# Editing a nanobody against a Thermotogota HMA domain

The target is an HMA domain-containing protein from a Thermotogota bacterium, and the sequence shown may be just one domain of it. The nanobody's site spans a helix, the loop leading into it and neighbouring strands.

Target sequence: MMNRLHILQFSQQLEESQAREIESLLEKLEGVIQAGVDADAGTLEVEYDDAVVSKFQIADFLKSHGYSVRV

Starting nanobody: QVQLVESGGGLVQAGGSLRLSCAASGITLSDYAVGWYRQAPGKERELVAGITTSGSNKYYADSVKGRFTISRDNAKNTVYLQMNSLKPEDTAVYYCAAEGGDPSDEDYWGQGTQVTVSS

Backbone model:
């Protein structure tokens, strides 16, 4: 088990309310430890347990909620 | 030099089965989460299945759940996608990807293998 930290780039501009929603959604996803979204930079910084979840799944989860990140 | 090479694609009748392989060189694949993606002409690439570094945590898209199985064989440095009960809508180029290790690492991608399912 190891915590992994990644910075992902959104494909879209975000409002602050969207950034807070994304953080809330990700913090409920099993294996995600912390998530921070910088709406101005369009970036997600996510820490997760790489034995439980991958950035591929995180990206796919966000896509299902209308948010695209580059993988 | 890191390489992921997919194999096992081909033409198969609906209801048939194929097993795809993703063989890695230049990395120890068991240290990486691996995803199988597919892309049909005119469609966005989609995640089909994933396996985490533990090897026991697996993900499947709803469209393939119950039909596809991802697995890994660490001794062969290979990840597999067993595809059963194939449908014409499974027709696509299938790619494997391994998740890079830190924020600045690139992911590794294979060049893809074609799967064509005829009715």
């Amino acid at each position: 088990m190891m915590n992994r930290l990644h910075i992902l780039q959104f494909s879209q501009q975000l409002e602050e309310s969207q950034a807070r929603e994304i953080e809330s959604l990700l913090e409920k996803l099993e294996g995600v430890i912390q998530a921070g979204v910088d709406a101005d930079a369009g970036t997600l910084e996510v820490e997760y347990d790489d034995a439980v979840v991958s950035k591929f799944q995180i990206a796919d989860f966000l896509k299902s909620h209308g948010y695209s990140v580059r993988v | 030099q890191v390489q992921l090479v997919e194999s096992g694609g081909g033409l198969v009748q609906a209801g048939g089965s194929l097993r795809l392989s993703c063989a890695a060189s230049g990395i120890t694949l068991s240290d990486y989460a691996v995803g199988w993606y597919r892309q049909a002409p005119g469609k966005e690439r989609e995640l089909v299945a994933g396996i985490t570094t533990s090897g026991s945590n697996k993900y499947y898209a709803d469209s393939v759940k119950g039909r596809f199985t991802i697995s890994r064989d660490n001794a062969k440095n290979t990840v597999y996608l067993q595809m059963n009960s194939l449908k014409p809508e499974d027709t696509a180029v299938y790619y494997c990807a391994a998740e890079g290790g830190d924020p600045s690492d690139e992911d590794y991608w294979g060049q893809g293998t074609q799967v064509t399912v005829s009715s």

Every structure and binding effect described here is computed, not measured. Residues are numbered sequentially along each chain, without an antibody numbering scheme.

## V34I

How would V34I change the binder's engagement with the target?

Predicted engagement stays about the same, so the starting nanobody remains the working design. This CDR1 residue only grazes target F56 as either valine or isoleucine, so the extra carbon probably has little to act on.

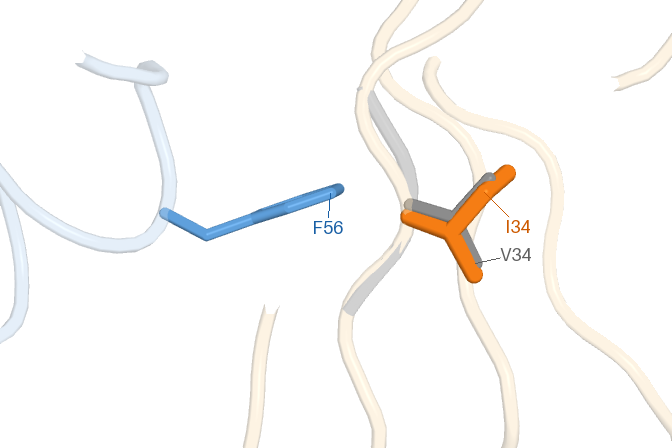
V34I near target F56, with the old side chain gray, the new one orange and the target's residues blue. Dashes in these pictures mark polar contacts in a single prediction; some don't hold up in repeat predictions, and the text doesn't count them.

## T52V and Y59W

Do T52V and Y59W leave the target bound more firmly than the working design does?

No, about as firmly in the prediction, and neither edit is kept. In CDR2, valine still rests against target A51 and V53 but lacks the hydroxyl that bonded to the A51 backbone. Tryptophan keeps tyrosine's contact with target Q57 and trades a hydrogen bond to target D60 for packing. Similar shapes may preserve enough of the fit.

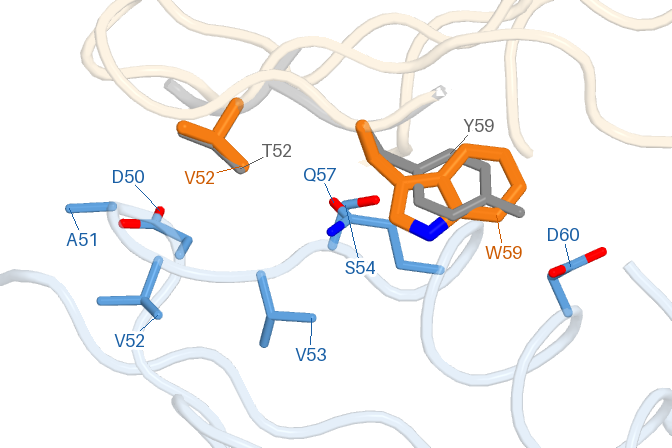
T52V and Y59W with target residues D50 to S54, Q57 and D60.

## G100Y

Should G100Y be considered a gain-of-binding mutant?

No, it is predicted to lose binding and is dropped. The CDR3 glycine's backbone forms hydrogen bonds to target R4 and H6, whereas tyrosine only brushes them. Binder E44 also loses its salt bridge to target K63, suggesting that the bulky ring shifts the wider interface.

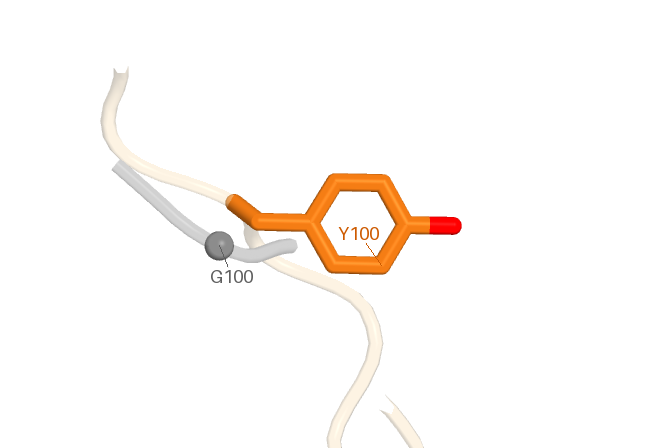
G100Y, with no target residue near enough to be drawn.

## E99D and D107Q

Do E99D and D107Q damage binding to the target?

They do; predicted binding suffers greatly, and both are discarded. Binder E99 hydrogen-bonds to target Y48 and lies against target Y48, K55 and F56, while binder D107 forms a salt bridge with that lysine. The mutant cannot be placed reliably. A shorter reach at 99 or the missing charge at 107 could be responsible.

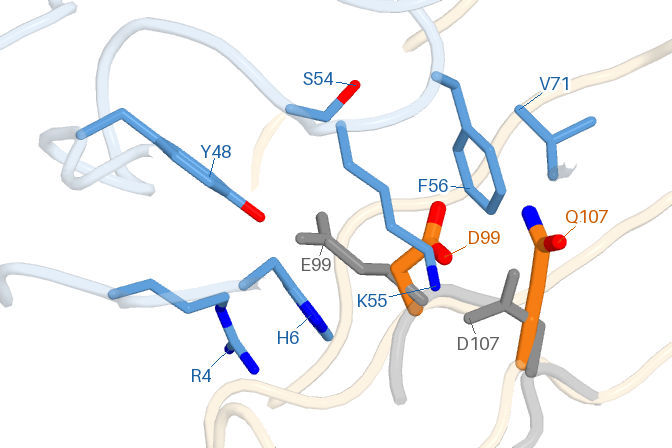
E99D and D107Q laid onto the earlier pose, near target Y48, K55 and F56.

## G100A and D102G

Is the mutant carrying G100A and D102G predicted to be the better binder?

Yes, it is predicted better and becomes the working design. Alanine keeps the backbone hydrogen bonds to target R4 and H6, and binder position 102 remains peripheral. Next door, binder P103 now meets target L5 and makes a backbone-to-backbone hydrogen bond with target I7. The pair may help CDR3 settle along this strand, though neither edit can be credited alone.

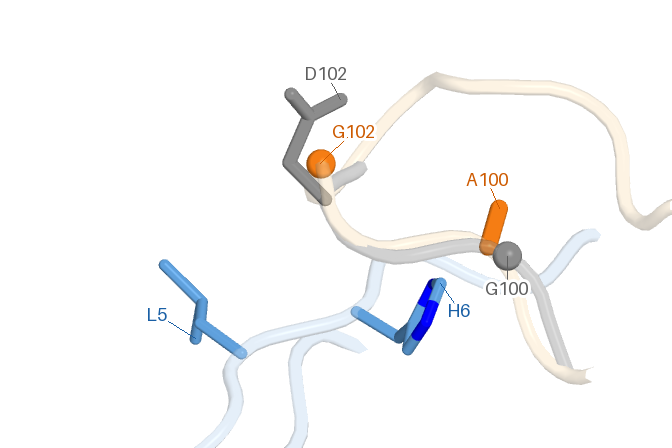
G100A and D102G beside target L5 and H6.

## A97D and E99I

Is binding increased, decreased or unchanged with A97D and E99I?

Predicted binding is sharply decreased, and the edits are left behind. No dependable complex emerges. Aspartate puts a charge where binder A97 touched target F56, and isoleucine cannot reproduce binder E99's salt bridge to target R4 or hydrogen bond to target Y48. Either mismatch could explain the loss.

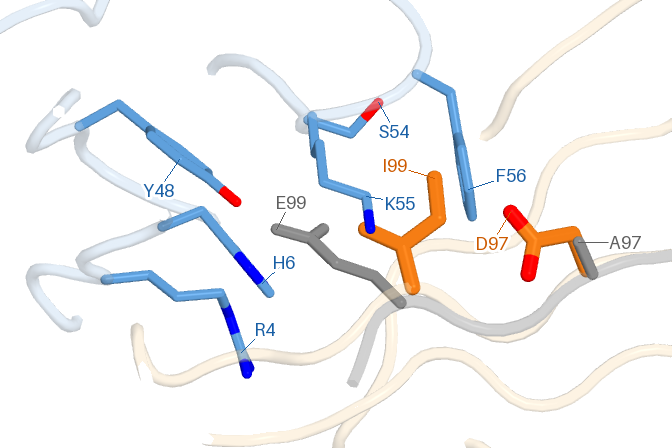
A97D and E99I laid onto the earlier pose, near target R4, Y48 and F56.

## T52G and S54Y

What would T52G and S54Y do to engagement with the target?

They weaken predicted engagement greatly and are not kept. Binder T52 and S54 both touch target A51 and hydrogen-bond to its backbone. The mutant's placement is uncertain, but removing one small side chain and enlarging the other plausibly spoils this close fit.

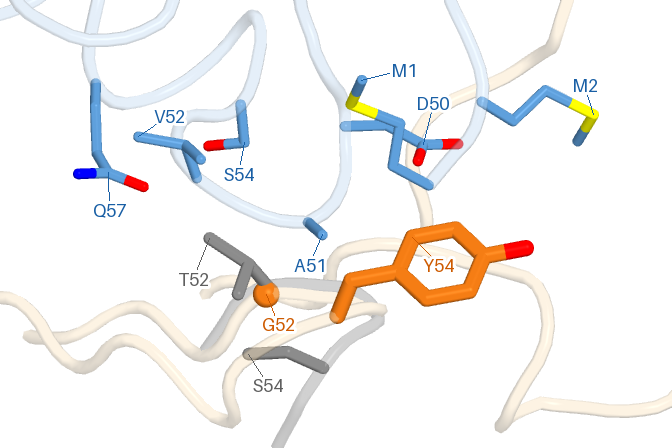
T52G and S54Y laid onto the earlier pose, near target D50, A51 and V52.

## T53S

Does T53S hold the target more firmly than the working design does?

No, the modelled hold is about the same, and threonine stays. Binder T53 packs against target D50 and hydrogen-bonds to its side chain and backbone, while serine hardly reaches it. Binder S54 and N57 also lose their bonds to target A51. The contacts do not explain why this costs so little.

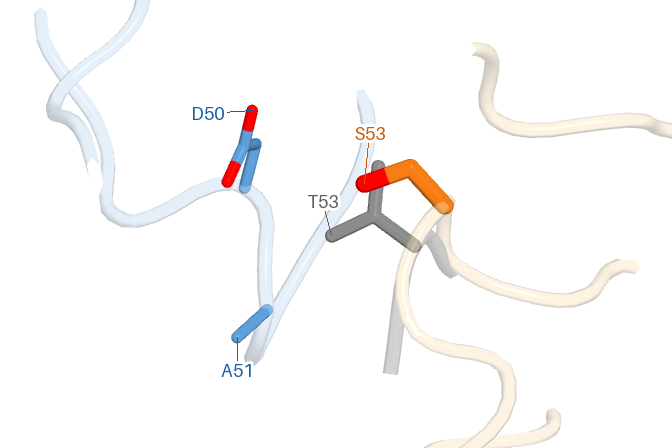
T53S beside target D50 and A51.

## S54W and P103Y

Do S54W and P103Y amount to a gain of binding?

No, computed binding falls, and both are dropped. Binder S54 engaged target A51, and binder P103 engaged target L5 and I7, but neither aromatic replacement finds a lasting contact. The large rings may be unable to approach the target backbone as closely.

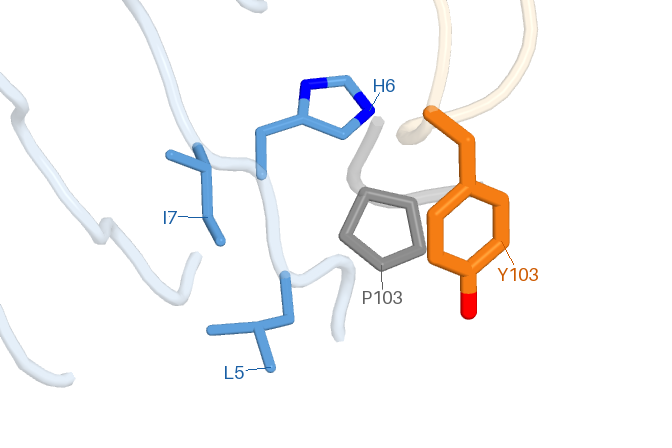
P103Y beside target L5, H6 and I7.

## T52D

Does T52D harm binding?

It does; predicted binding suffers severely, and threonine is retained. Binder T52 bonds to the backbone of target A51 and nestles against target A51 and V53. With aspartate there is no reliable pose, probably because a charge is costly to bury beside these nonpolar residues.

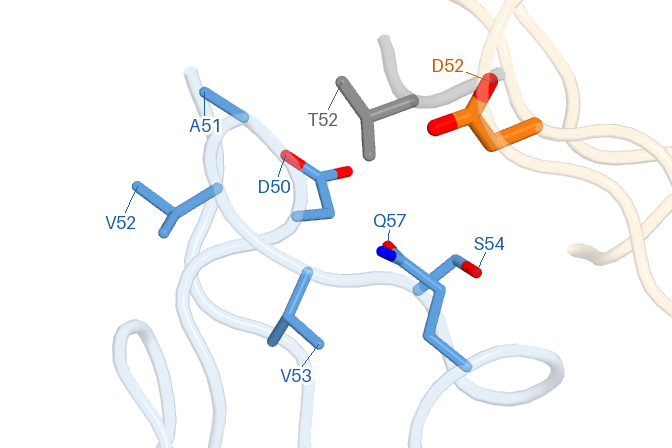
T52D with target residues D50 to S54 and Q57.

## T52K and N57G

Are T52K and N57G predicted to make the better binder?

No, the mutant is predicted far worse and is set aside. Binder T52 and N57 both hydrogen-bond to the backbone of target A51, and the mutant has no trustworthy placement. Lysine may be too long and charged for this spot, though the glycine could contribute.

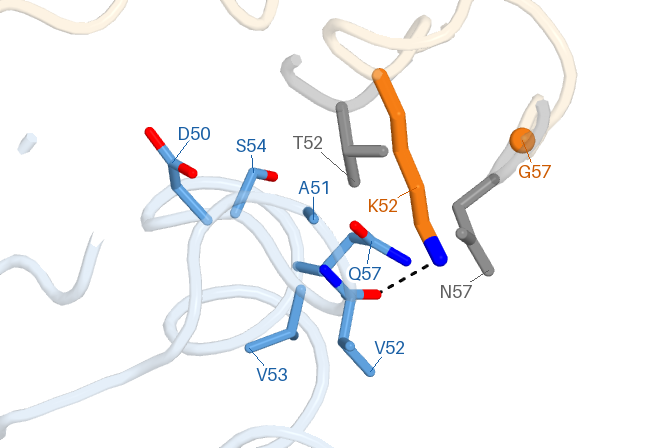
T52K and N57G with target residues D50 to S54 and Q57.

## G35E and N57Q

Do G35E and N57Q raise binding, lower it or leave it unchanged?

They lower predicted binding greatly, and neither is kept. The bound arrangement becomes uncertain. Glutamate adds bulk and charge where binder G35 skims target F56, while glutamine may be too long to keep binder N57's bond to target A51.

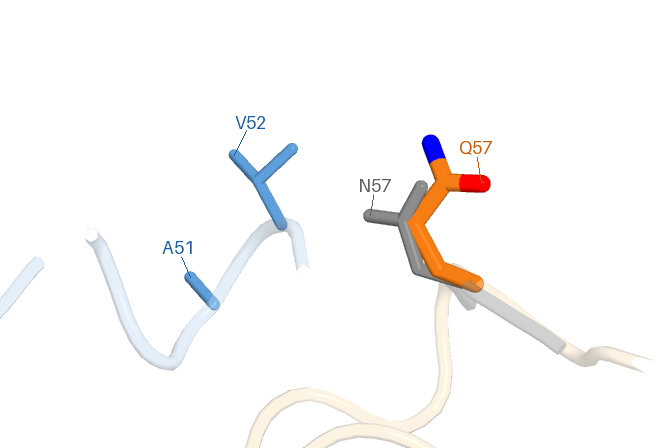
N57Q laid onto the earlier pose, beside target A51 and V52.

## N57F and A100N

How would N57F and A100N alter engagement?

They weaken it in the prediction, so the working design stands. Phenylalanine exchanges the hydrogen bond to target A51 for packing against target V52. Asparagine at binder position 100 keeps the backbone bond to target H6 but loses the one to target R4. The new packing apparently does not make up for the losses.

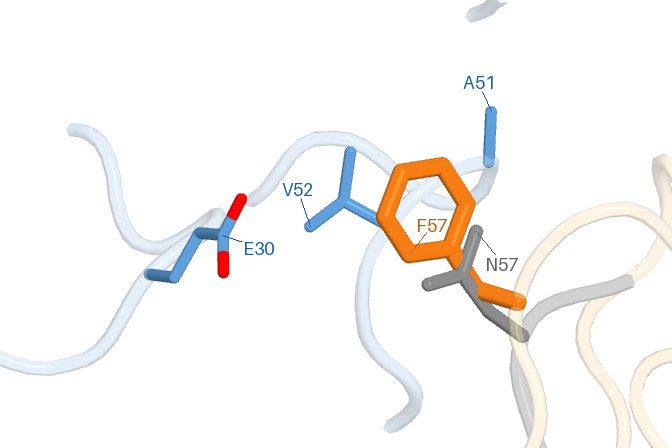
N57F with target E30, A51 and V52.

## G101L

Is the target bound more firmly with G101L?

Yes, more firmly by prediction, and the edit joins the working design. Glycine only grazed target R4, whereas leucine bonds to it through its backbone as binder A100 gives up its own bond there. Binder E99 also gains a hydrogen bond to the backbone of target K55. The benefit may come from loop shape, since leucine is less flexible than glycine.

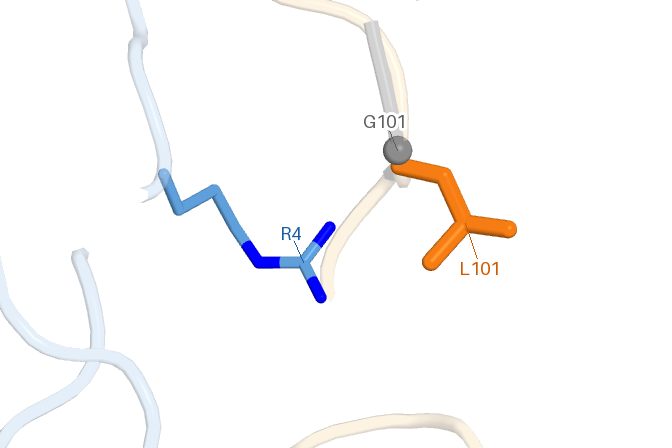
G101L beside target R4.

## P103H

Should P103H count as a gain-of-binding edit?

No, it loses predicted binding, and proline stays. Histidine lies against target H6 but gives up proline's packing with target L5 and backbone hydrogen bonds to target H6 and I7. Proline's rigid ring probably holds CDR3 in line with the strand, consistent with the earlier tyrosine mutant.

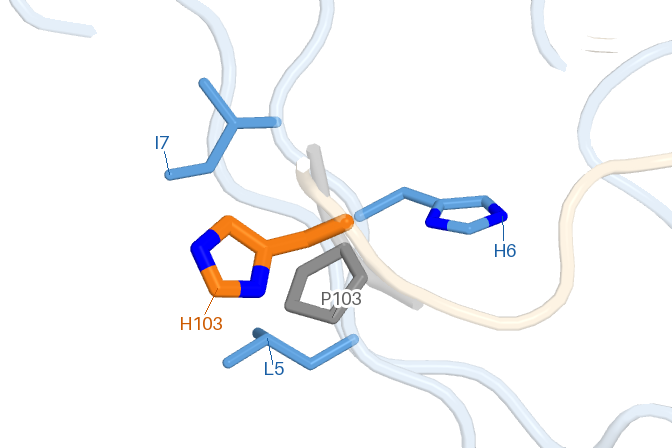
P103H beside target L5, H6 and I7.

## Y32R and S104L

Is binding damaged by Y32R and S104L?

It isn't; predicted binding improves, and both enter the working design. Leucine makes a hydrophobic contact with target I7, which serine scarcely reached. Arginine only brushes target R4, but neighbouring binder D31 gains a backbone hydrogen bond to it. Either edit could supply the gain.

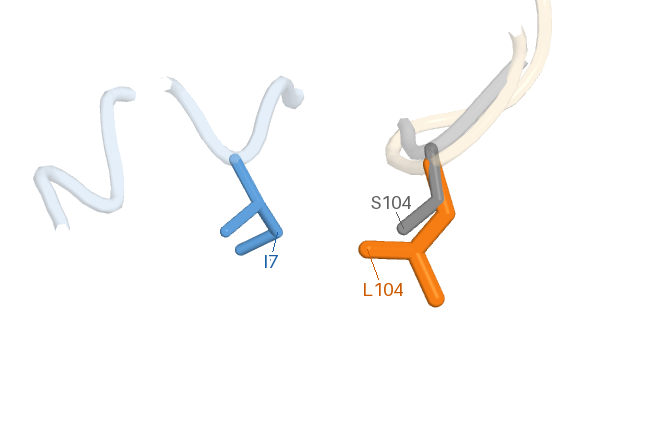
S104L beside target I7.

## G35N and Y59S

Is the mutant with G35N and Y59S expected to bind better?

No, it is predicted far worse and is discarded. Both new side chains touch target F56, but serine loses tyrosine's hydrogen bond to target D60. Binder E99 also loses its salt bridge to target R4 and its packing against target Y48. Crowding at binder position 35 would fit both this result and the G35E mutant, though neither isolates it.

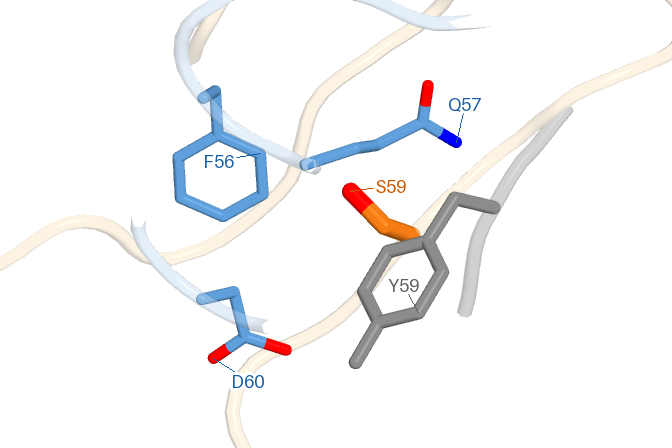
Y59S with target F56, Q57 and D60.

## The resulting design

The best design carries Y32R, G100A, G101L, D102G and S104L. It is predicted to bind far better than the start, with a confidently modelled interface.

Final sequence: QVQLVESGGGLVQAGGSLRLSCAASGITLSDRAVGWYRQAPGKERELVAGITTSGSNKYYADSVKGRFTISRDNAKNTVYLQMNSLKPEDTAVYYCAAEALGPLDEDYWGQGTQVTVSS

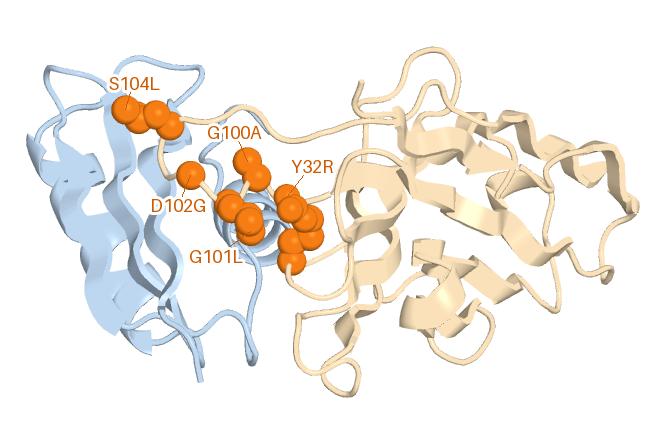
The final complex, with the target pale blue, the binder pale orange and side chains that differ from the start as orange spheres.

## What this target wants from a binder

Around target F56, the predictions favor an uncharged surface formed by binder Y37, L47 and A97, probably with glycine left at 35. Nearby, they favor acidic partners: binder E99 for target R4 and Y48, and binder D107 for target K55. An aromatic residue at binder position 59 appears to suit target Q57 and D60.

Against the loop around target A51, the predictions favor compact, neutral CDR2 side chains. Binder position 52 accepts threonine or, alongside Y59W, valine, and position 53 accepts threonine or serine. Charge at 52 is best avoided. Aromatics at binder positions 54 and 57 also look unfavorable, though they appear only in paired edits.

Along the target strand from R4 to I7, the predictions favor a CDR3 that offers backbone hydrogen bonds, with a small residue at 100, leucine at 101 and proline at 103. Binder G102 and L104 belong to favorable pairs, the leucine adding packing against target I7. Bulky aromatic replacements at binder positions 100 and 103 are expected to weaken this fit.